Target: UPF0102 protein HYZ80_00390, from Candidatus Parcubacteria bacterium.

Target sequence: MPQTQKQFIGRHGEEAAAAFLRRLGYRIIETNWRPRRGRGELDLIASHRGALVFVEVKTRHAAVTPFPAEANITPTKIRHLQQLAARYLLEHPVWQSGPAQIDVIAVEFTEGRAPVIRHWPRAVGAPR

Starting binder, 63 residues: QPIKEFQLTKKAEVDGKEYTFTGDFRQQGNELRILSMKATDEDGNEVELSLSMAVYSVIILLQ

Predicted structure:
Amino acid sequence: MPQTQKQFIGRHGEEAAAAFLRRLGYRIIETNWRPRRGRGELDLIASHRGALVFVEVKTRHAAVTPFPAEANITPTKIRHLQQLAARYLLEHPVWQSGPAQIDVIAVEFTEGRAPVIRHWPRAVGAPR
Amino acid sequence: QPIKEFQLTKKAEVDGKEYTFTGDFRQQGNELRILSMKATDEDGNEVELSLSMAVYSVIILLQ
């Protein structure tokens, strides 16, 4: 049961983030994009006001830790996100001439607490 | 930071049953907080929200 809820929250946290972005006028282009070669994935890719927006979604469903969901973004993860974003741009030239940004969205569903979504535009420096 | 509060109501099917979801939201700065949520079944009875139903409520209401 706890494992199923954890997996459920993880999987659906991205859907909640996508719905949140759509309500703000973002258009979702891709979900769970993987490069043709290499490892990793980008959780969400959206466009907004002419910019390409790569989104890392951090979910939290347990009240065990006092830290917010986005607290665990390491320098290694930052570099990986930047590399994946650069790969996406390389594979999709139509977006290469415009602005791009890497955002973080925290989605917190914890029993006994009100759900929260926090959006951090440009939380990670975009590739170049 | 300006505070914006609003209510959303939507009907959706979950696991073959139709529910009416209602939620009260508060946006301030970069944060959206879901102040309350409820679901009522086809007969108008309020249904207890499990964690998974709460997650569905947020997804459905924001779409």

Every structure and every binding effect described here was computed, and none has been measured.

## Design 1: Met53, Val55 and Ile59

Three mutations fall on the binder's helix: leucine in place of Met53, alanine in place of Val55 and valine in place of Ile59. Met53 has no steady contact with the target. Val55 packs against the target's Phe8, His12 and Phe109, and Ile59 against its His12, Glu15 and Ala16.

Provided all three mutations are present, the binder's hold on the target is predicted to loosen greatly. The starting design remains the best design so far. No dependable docked structure emerges, so there are no new contacts to read. Val55 and Ile59 both become smaller, which may thin the nonpolar packing, but the trio can't be separated.

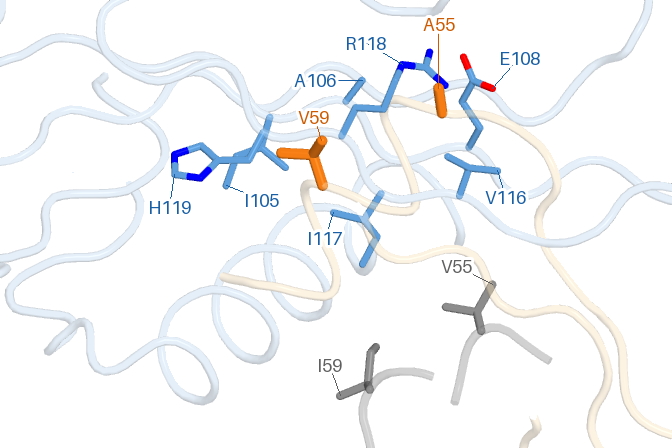
Alanine in place of Val55 and valine in place of Ile59, modelled on the earlier design's pose, with old side chains gray, new ones orange and target residues, including Val116 and Arg118, blue. Each close-up shows one of several predicted models, with close polar atoms joined by dashes; a bond that most other predictions lack is treated as absent in the text.

## Design 2: Glu31, Ser52 and Leu61

Here histidine takes the place of Glu31, arginine of Ser52 and histidine of Leu61. Glu31, on a strand, packs against the target's Val116 and Arg118 and forms a salt bridge with Arg118. Ser52, on the helix, rests on Phe8. Leu61, near the helix's end, makes only marginal contact with Arg23.

For this trio, binding to the target is predicted to be far lower, so the starting design stays in front. Again the docked arrangement is too uncertain to interpret. Losing the negative charge that pairs with Arg118 is a likely contributor, though the other two mutations may matter as much.

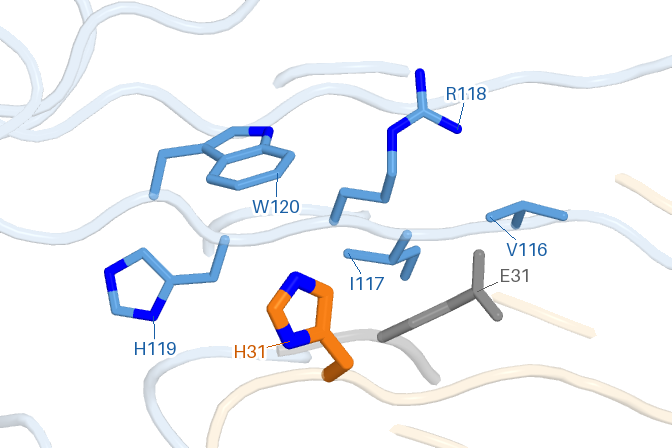
Histidine in place of Glu31, near the target's Val116, Arg118 and Trp120.

## Design 3: Val55

This design makes one mutation from the first trio alone: alanine in place of Val55, which touches the target's Phe8, His12 and Phe109.

Affinity after the Val55 mutation stands, by prediction, below that of the best design so far, which is still the starting one. Alanine keeps contact with His12 and Phe109 but no longer reaches Phe8. The likely reason is size: a smaller side chain covers less of this largely aromatic patch.

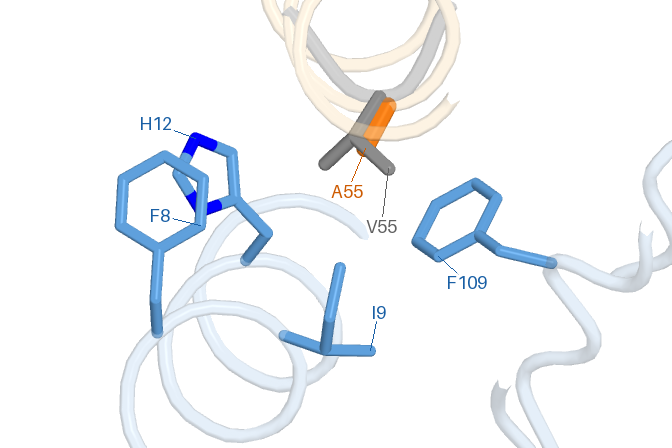
Alanine in place of Val55, beside the target's Phe8, His12 and Phe109.

## Design 4: Asn30

Tyrosine goes in place of Asn30, a loop residue. The asparagine's backbone hydrogen-bonds with the backbone of the target's His119, its side chain makes another hydrogen bond to that same backbone, and it packs against Trp120.

Provided tyrosine sits at position 30, the binder's hold on the target is predicted to loosen, and the starting design is kept. The backbone-to-backbone bond survives, and the tyrosine ring lies against His119 and Pro121. The side chain's own hydrogen bond is gone, and the new ring contacts probably don't repay that loss.

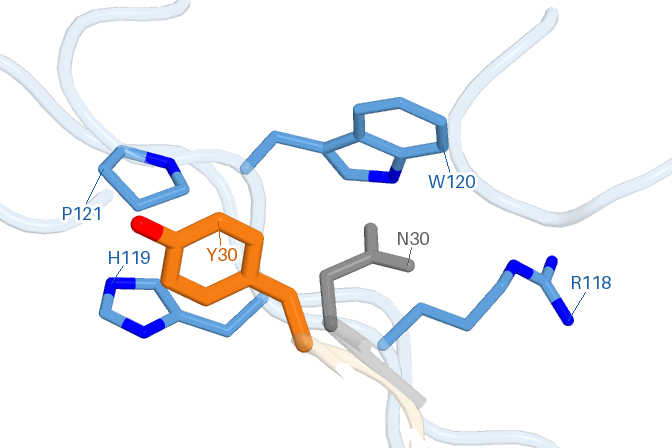
Tyrosine in place of Asn30, near the target's His119, Trp120 and Pro121.

## Design 5: Leu49 and Val55

Alanine in place of Val55 returns, now joined by valine in place of Leu49. Leu49 lies in a loop and has no steady contact with the target; Val55 has the three contacts described before.

For this pair, binding to the target is predicted to be lower, and the starting design still leads. Ala55 now touches only Phe109, and the salt bridge between the binder's Glu31 and the target's Arg118 disappears. Small gains appear elsewhere, with Asn30 against His119 and Leu32 against Ile117. Since alanine at 55 was also predicted to cost affinity alone, it probably accounts for at least part of the drop.

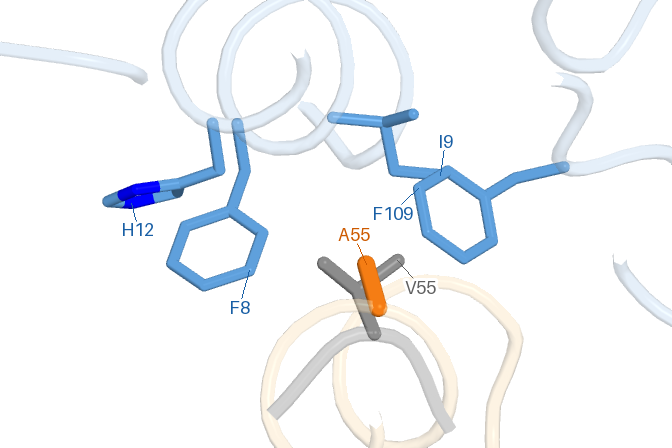
Alanine in place of Val55, beside the target's Phe8, His12 and Phe109.

## Design 6: Ser50, Ser52 and Tyr56

Three mutations sit at or near the start of the helix: aspartate in place of Ser50, glutamate in place of Ser52 and isoleucine in place of Tyr56. Ser50 does not touch the target. Ser52 and Tyr56 both rest on its Phe8.

Affinity after these three mutations stands, by prediction, above that of the starting design. All three are carried forward in a new best design. Glu52 and Ile56 keep the contact with Phe8, Leu62 now also reaches Arg23, and Asn30 loses Trp120. These modest shifts don't clearly explain the gain, and no single mutation can claim it.

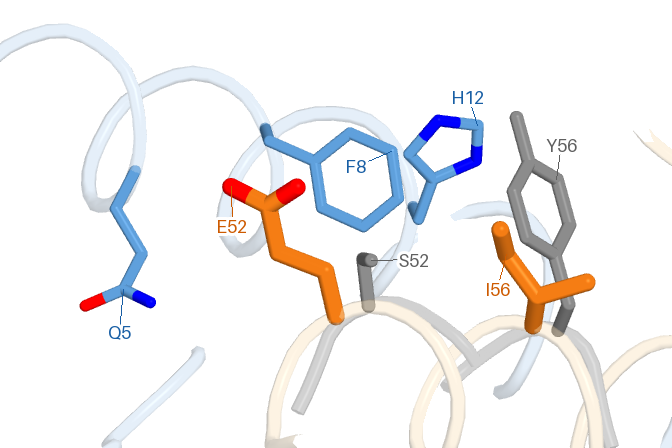
Glutamate in place of Ser52 and isoleucine in place of Tyr56, near the target's Phe8.

## Design 7: Glu31, Glu52 and Leu62

Arginine goes in place of both Glu31 and the newly added Glu52, and alanine in place of Leu62. Glu31 holds its salt bridge with the target's Arg118, Glu52 lies on Phe8, and Leu62 packs against Ala19, Phe20 and Arg23.

Provided these three mutations are present, the binder's hold on the target is predicted to loosen greatly. The best design so far is unchanged. The prediction offers no reliable pose. Arginine at 31 would set like charges near each other at Arg118, a plausible part of the trouble, but the mutations came together.

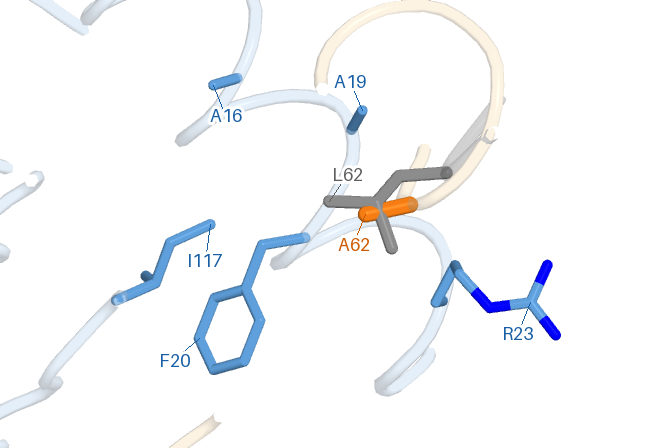
Alanine in place of Leu62, modelled on the earlier design's pose, near the target's Ala19, Phe20 and Arg23.

## Design 8: Leu51, Val58 and Leu62

Threonine replaces Leu51, serine replaces Val58 and methionine replaces Leu62, all on the helix. Leu51 touches the target's Ile9 and Phe109, Val58 touches Phe109 and Pro115, and Leu62 covers Ala19, Phe20 and Arg23.

For this set, binding to the target is predicted to be far lower, and the three are dropped. No trustworthy arrangement is left to examine. Two nonpolar side chains facing Phe109 have become polar, which probably weakens the packing there; methionine's share is unknown.

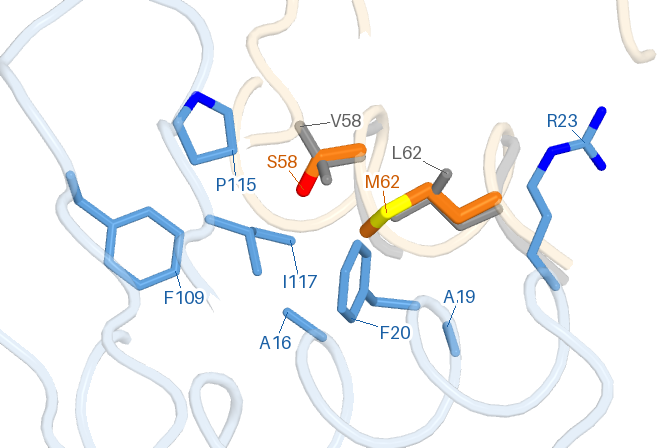
Methionine in place of Leu62 and serine in place of Val58, near the target's Phe20, Phe109 and Pro115.

## Design 9: Leu8

Lysine goes in place of Leu8, on the binder's first strand, where the leucine packs against the target's Arg23.

Affinity after the Leu8 mutation stands, by prediction, below that of the best design so far, so leucine stays. Lysine brings a positive charge close to the positive charge of Arg23, and repulsion between them is the likely reason.

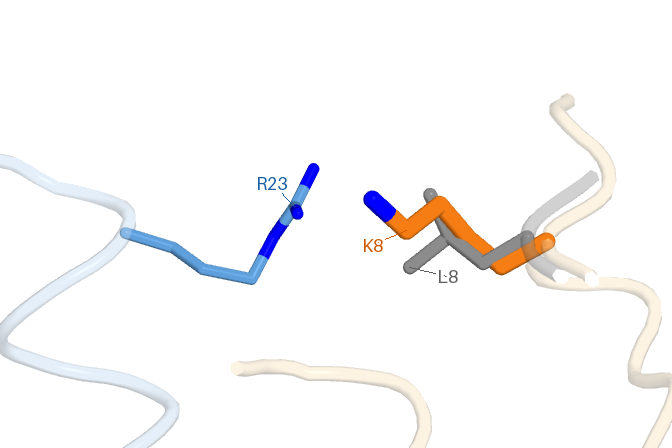
Lysine in place of Leu8, near the target's Arg23.

## Design 10: Leu61

Methionine goes in place of Leu61, which sits near the end of the helix at the fringe of Arg23.

Provided methionine is at position 61, the binder's hold on the target is predicted to stay about the same. With no gain, the mutation is not carried forward. Met61 is just as marginal to Arg23 as leucine was. The modelled contacts do lose the Glu31–Arg118 salt bridge and Val58's touch on Pro115, and why that carries no predicted cost is unclear.

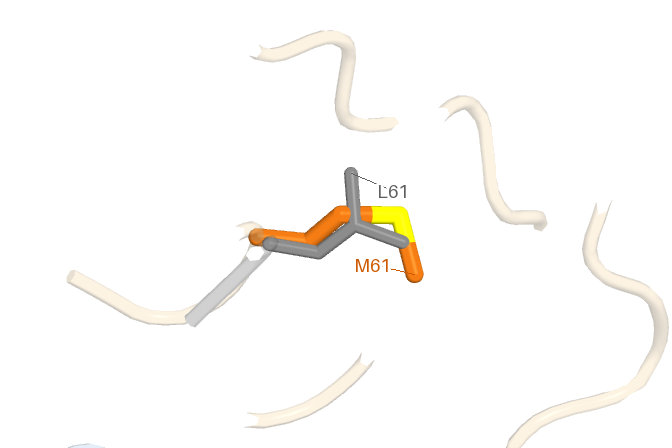
Methionine in place of Leu61, with no target residue close enough to be drawn.

## Design 11: Ala54

Methionine goes in place of Ala54, a helix residue whose short side chain only just reaches the target's Phe109.

For this mutation, binding to the target is predicted to be higher, and Met54 joins the best design so far. The new side chain packs against Pro115, while Met37 and Val58 give up their contacts with that proline. A longer, nonpolar side chain probably covers this spot better than alanine could.

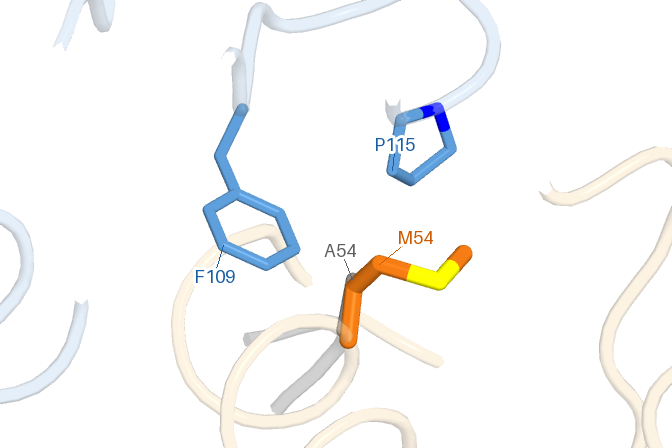
Methionine in place of Ala54, near the target's Phe109 and Pro115.

## Design 12: Leu32 and Leu51

Phenylalanine goes in place of Leu32 and serine in place of Leu51. Leu32, on a strand, packs against the target's Phe20 and pairs backbone to backbone with Ile117. Leu51, on the helix, touches Gln5, Ile9, Phe109, Thr110 and Glu111.

Affinity after this pair of mutations stands, by prediction, far below that of the best design so far, which carries on without them. Phe32 keeps both original interactions and adds packing on Ile117, but Ser51 holds only Gln5, and Leu62 loses Arg23. The small, polar serine is the likelier culprit, though phenylalanine was not tested alone.

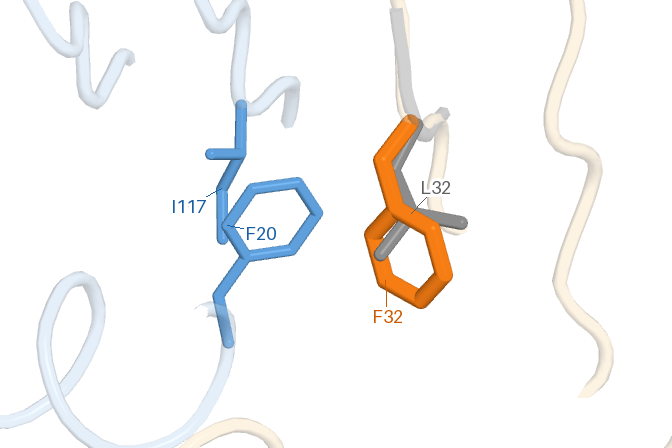
Phenylalanine in place of Leu32, near the target's Phe20 and Ile117.

## Design 13: Arg33

Valine goes in place of Arg33, a strand residue that packs against the target's Val116.

Provided valine sits at position 33, the binder's hold on the target is predicted to loosen, and arginine is retained. Val33 still packs on Val116, and Met54 even gains Phe109. The listed contacts therefore don't explain the loss.

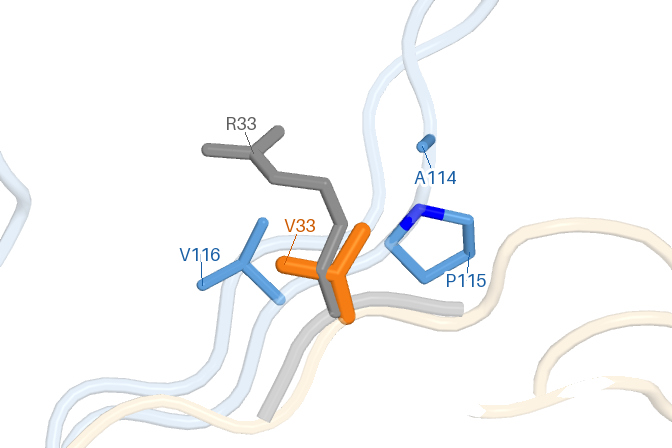
Valine in place of Arg33, near the target's Ala114, Pro115 and Val116.

## Design 14: Val55

Alanine in place of Val55 is tried again, now alongside Glu52, Met54 and Ile56. In this setting Val55 packs against the target's Phe8 and Phe109.

For this mutation, binding to the target is predicted to be steady, and with nothing gained, valine remains. Ala55 touches His12 and Phe109, while both it and Ile56 lose Phe8. The same change was predicted to hurt in the starting design, so its cost seems to depend on the neighbors; the contacts don't show how.

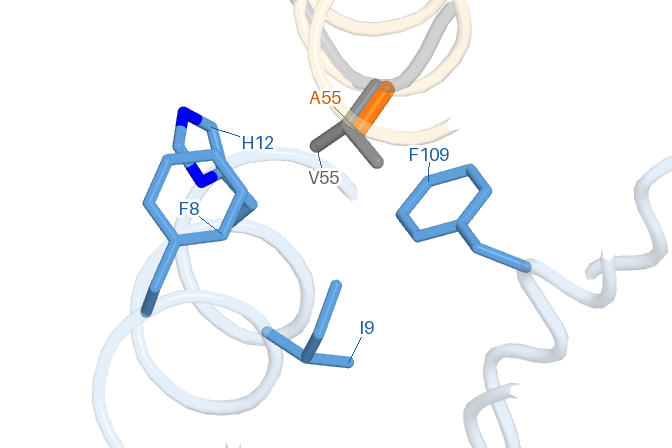
Alanine in place of Val55, beside the target's Phe8, His12 and Phe109.

## Design 15: Asn30 and Ile59

Tyrosine goes in place of Asn30 and arginine in place of Ile59. Asn30 has its two hydrogen bonds to the backbone of the target's His119 and packs against His119 and Trp120. Ile59 lies against His12, Glu15 and Ala16.

Affinity after these two mutations stands, by prediction, far below that of the best design so far, which is unchanged. The docking is too uncertain to yield contacts. Tyrosine at 30 was predicted to hurt by itself, and a charged arginine in place of a nonpolar isoleucine may add to the harm.

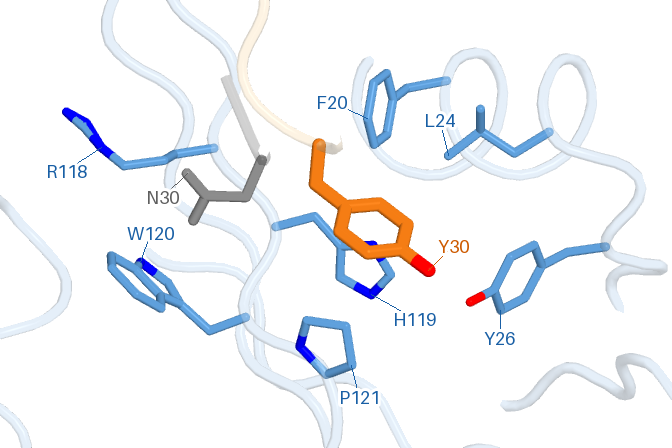
Tyrosine in place of Asn30, modelled on the earlier design's pose, near the target's His119, Trp120 and Pro121.

## Design 16: Asp43 and Leu49

Asparagine goes in place of Asp43 and valine in place of Leu49. Both are loop residues, and neither has a steady contact with the target.

Provided both mutations are present, the binder's hold on the target is predicted to tighten. They are kept, making a new best design. Neither new side chain reaches the target, but Arg33 gains Ala114 and Met54 gains Phe109. The effect may be indirect, and the two mutations can't be told apart.

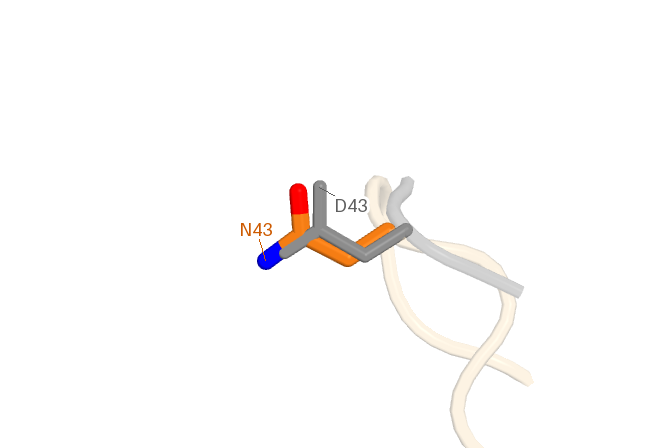
Asparagine in place of Asp43, with no target residue close enough to be drawn.

## Design 17: Glu52 and Ile59

Arginine replaces both Glu52, which lies on the target's Phe8, and Ile59, which packs against His12, Glu15 and Ala16.

For this pair, binding to the target is predicted to be far lower, so both original residues stay. There is no settled pose to inspect. Putting a charge where Ile59 makes nonpolar contact with Ala16 is a plausible problem, but arginine at 52 may share the blame.

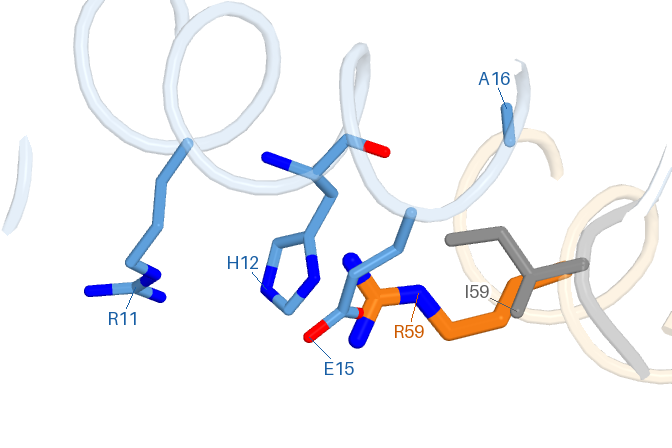
Arginine in place of Ile59, modelled on the earlier design's pose, near the target's His12, Glu15 and Ala16.

## Design 18: Leu32, Ile34 and Glu52

Glutamine goes in place of Leu32, methionine in place of Ile34 and aspartate in place of Glu52. Leu32 packs on the target's Phe20 and pairs with the backbone of Ile117. Ile34 packs on Pro115 and pairs with its backbone. Glu52 rests on Phe8.

Affinity after these three mutations stands, by prediction, far below that of the best design so far, and none is adopted. Yet all three new residues keep the listed contacts of the old ones; Val58 gains Pro115 and Leu51 loses Thr110. Polar glutamine is probably a poorer partner for Phe20 than leucine, but the contacts alone don't account for so large a drop.

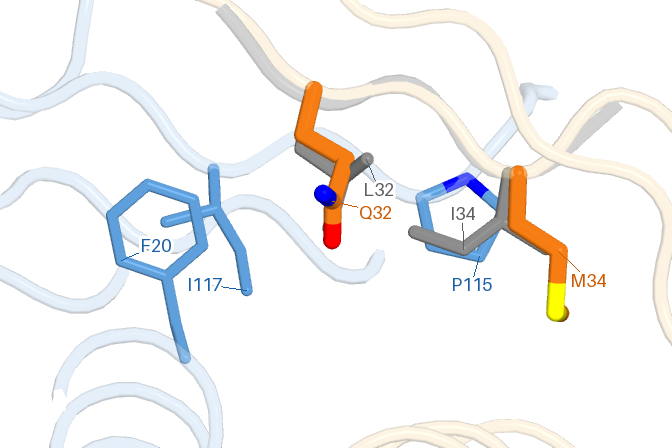
Glutamine in place of Leu32 and methionine in place of Ile34, near the target's Phe20, Pro115 and Ile117.

## The final design

The overall best is the design with Asn43, Val49, Asp50, Glu52, Met54 and Ile56. Its predicted affinity is far above that of the starting design.

Final binder: QPIKEFQLTKKAEVDGKEYTFTGDFRQQGNELRILSMKATDENGNEVEVDLEMMVISVIILLQ

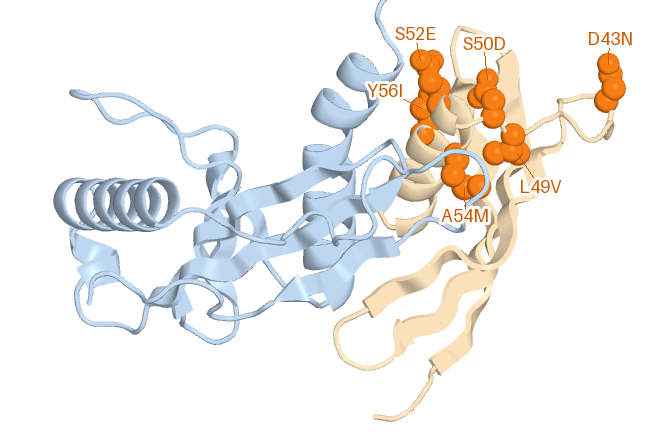
The whole final complex, with the target pale blue, the binder pale orange and the side chains that differ from the start shown as orange spheres.

## What this target wants from a binder

The predictions favor a helix with a nonpolar face. Leu51, Met54, Val55 and Val58 gather around the target's Phe109, with Met54 also reaching Pro115, while Ile59 and Leu62 cover the stretch from His12 to Phe20. Keep these side chains nonpolar and well sized. Met54 has the clearest support, since it was tested alone. Val55 is more forgiving: alanine cost affinity in the starting design but not once the neighbors had changed. The warnings against polar or charged residues at 51, 58 and 59 come from combined mutations, so they are less certain.

Beside the helix, a strand runs along the target's Pro115 to Arg118. Leucine at 32 and isoleucine at 34 suit it, although their replacements were never tested alone. A negative residue at 31 fits Arg118, and arginine at 33 is worth keeping even though its contacts don't say why. Asparagine at 30 offers a side-chain hydrogen bond that tyrosine gives up.

Charge deserves care. Avoid lysine at position 8, close to Arg23. Arginine at 52 appeared only in designs predicted to do far worse, always with other mutations, while glutamate there belongs to a favored set. Finally, residues away from the interface still deserve attention: the paired changes at 43 and 49 were predicted to help without touching the target.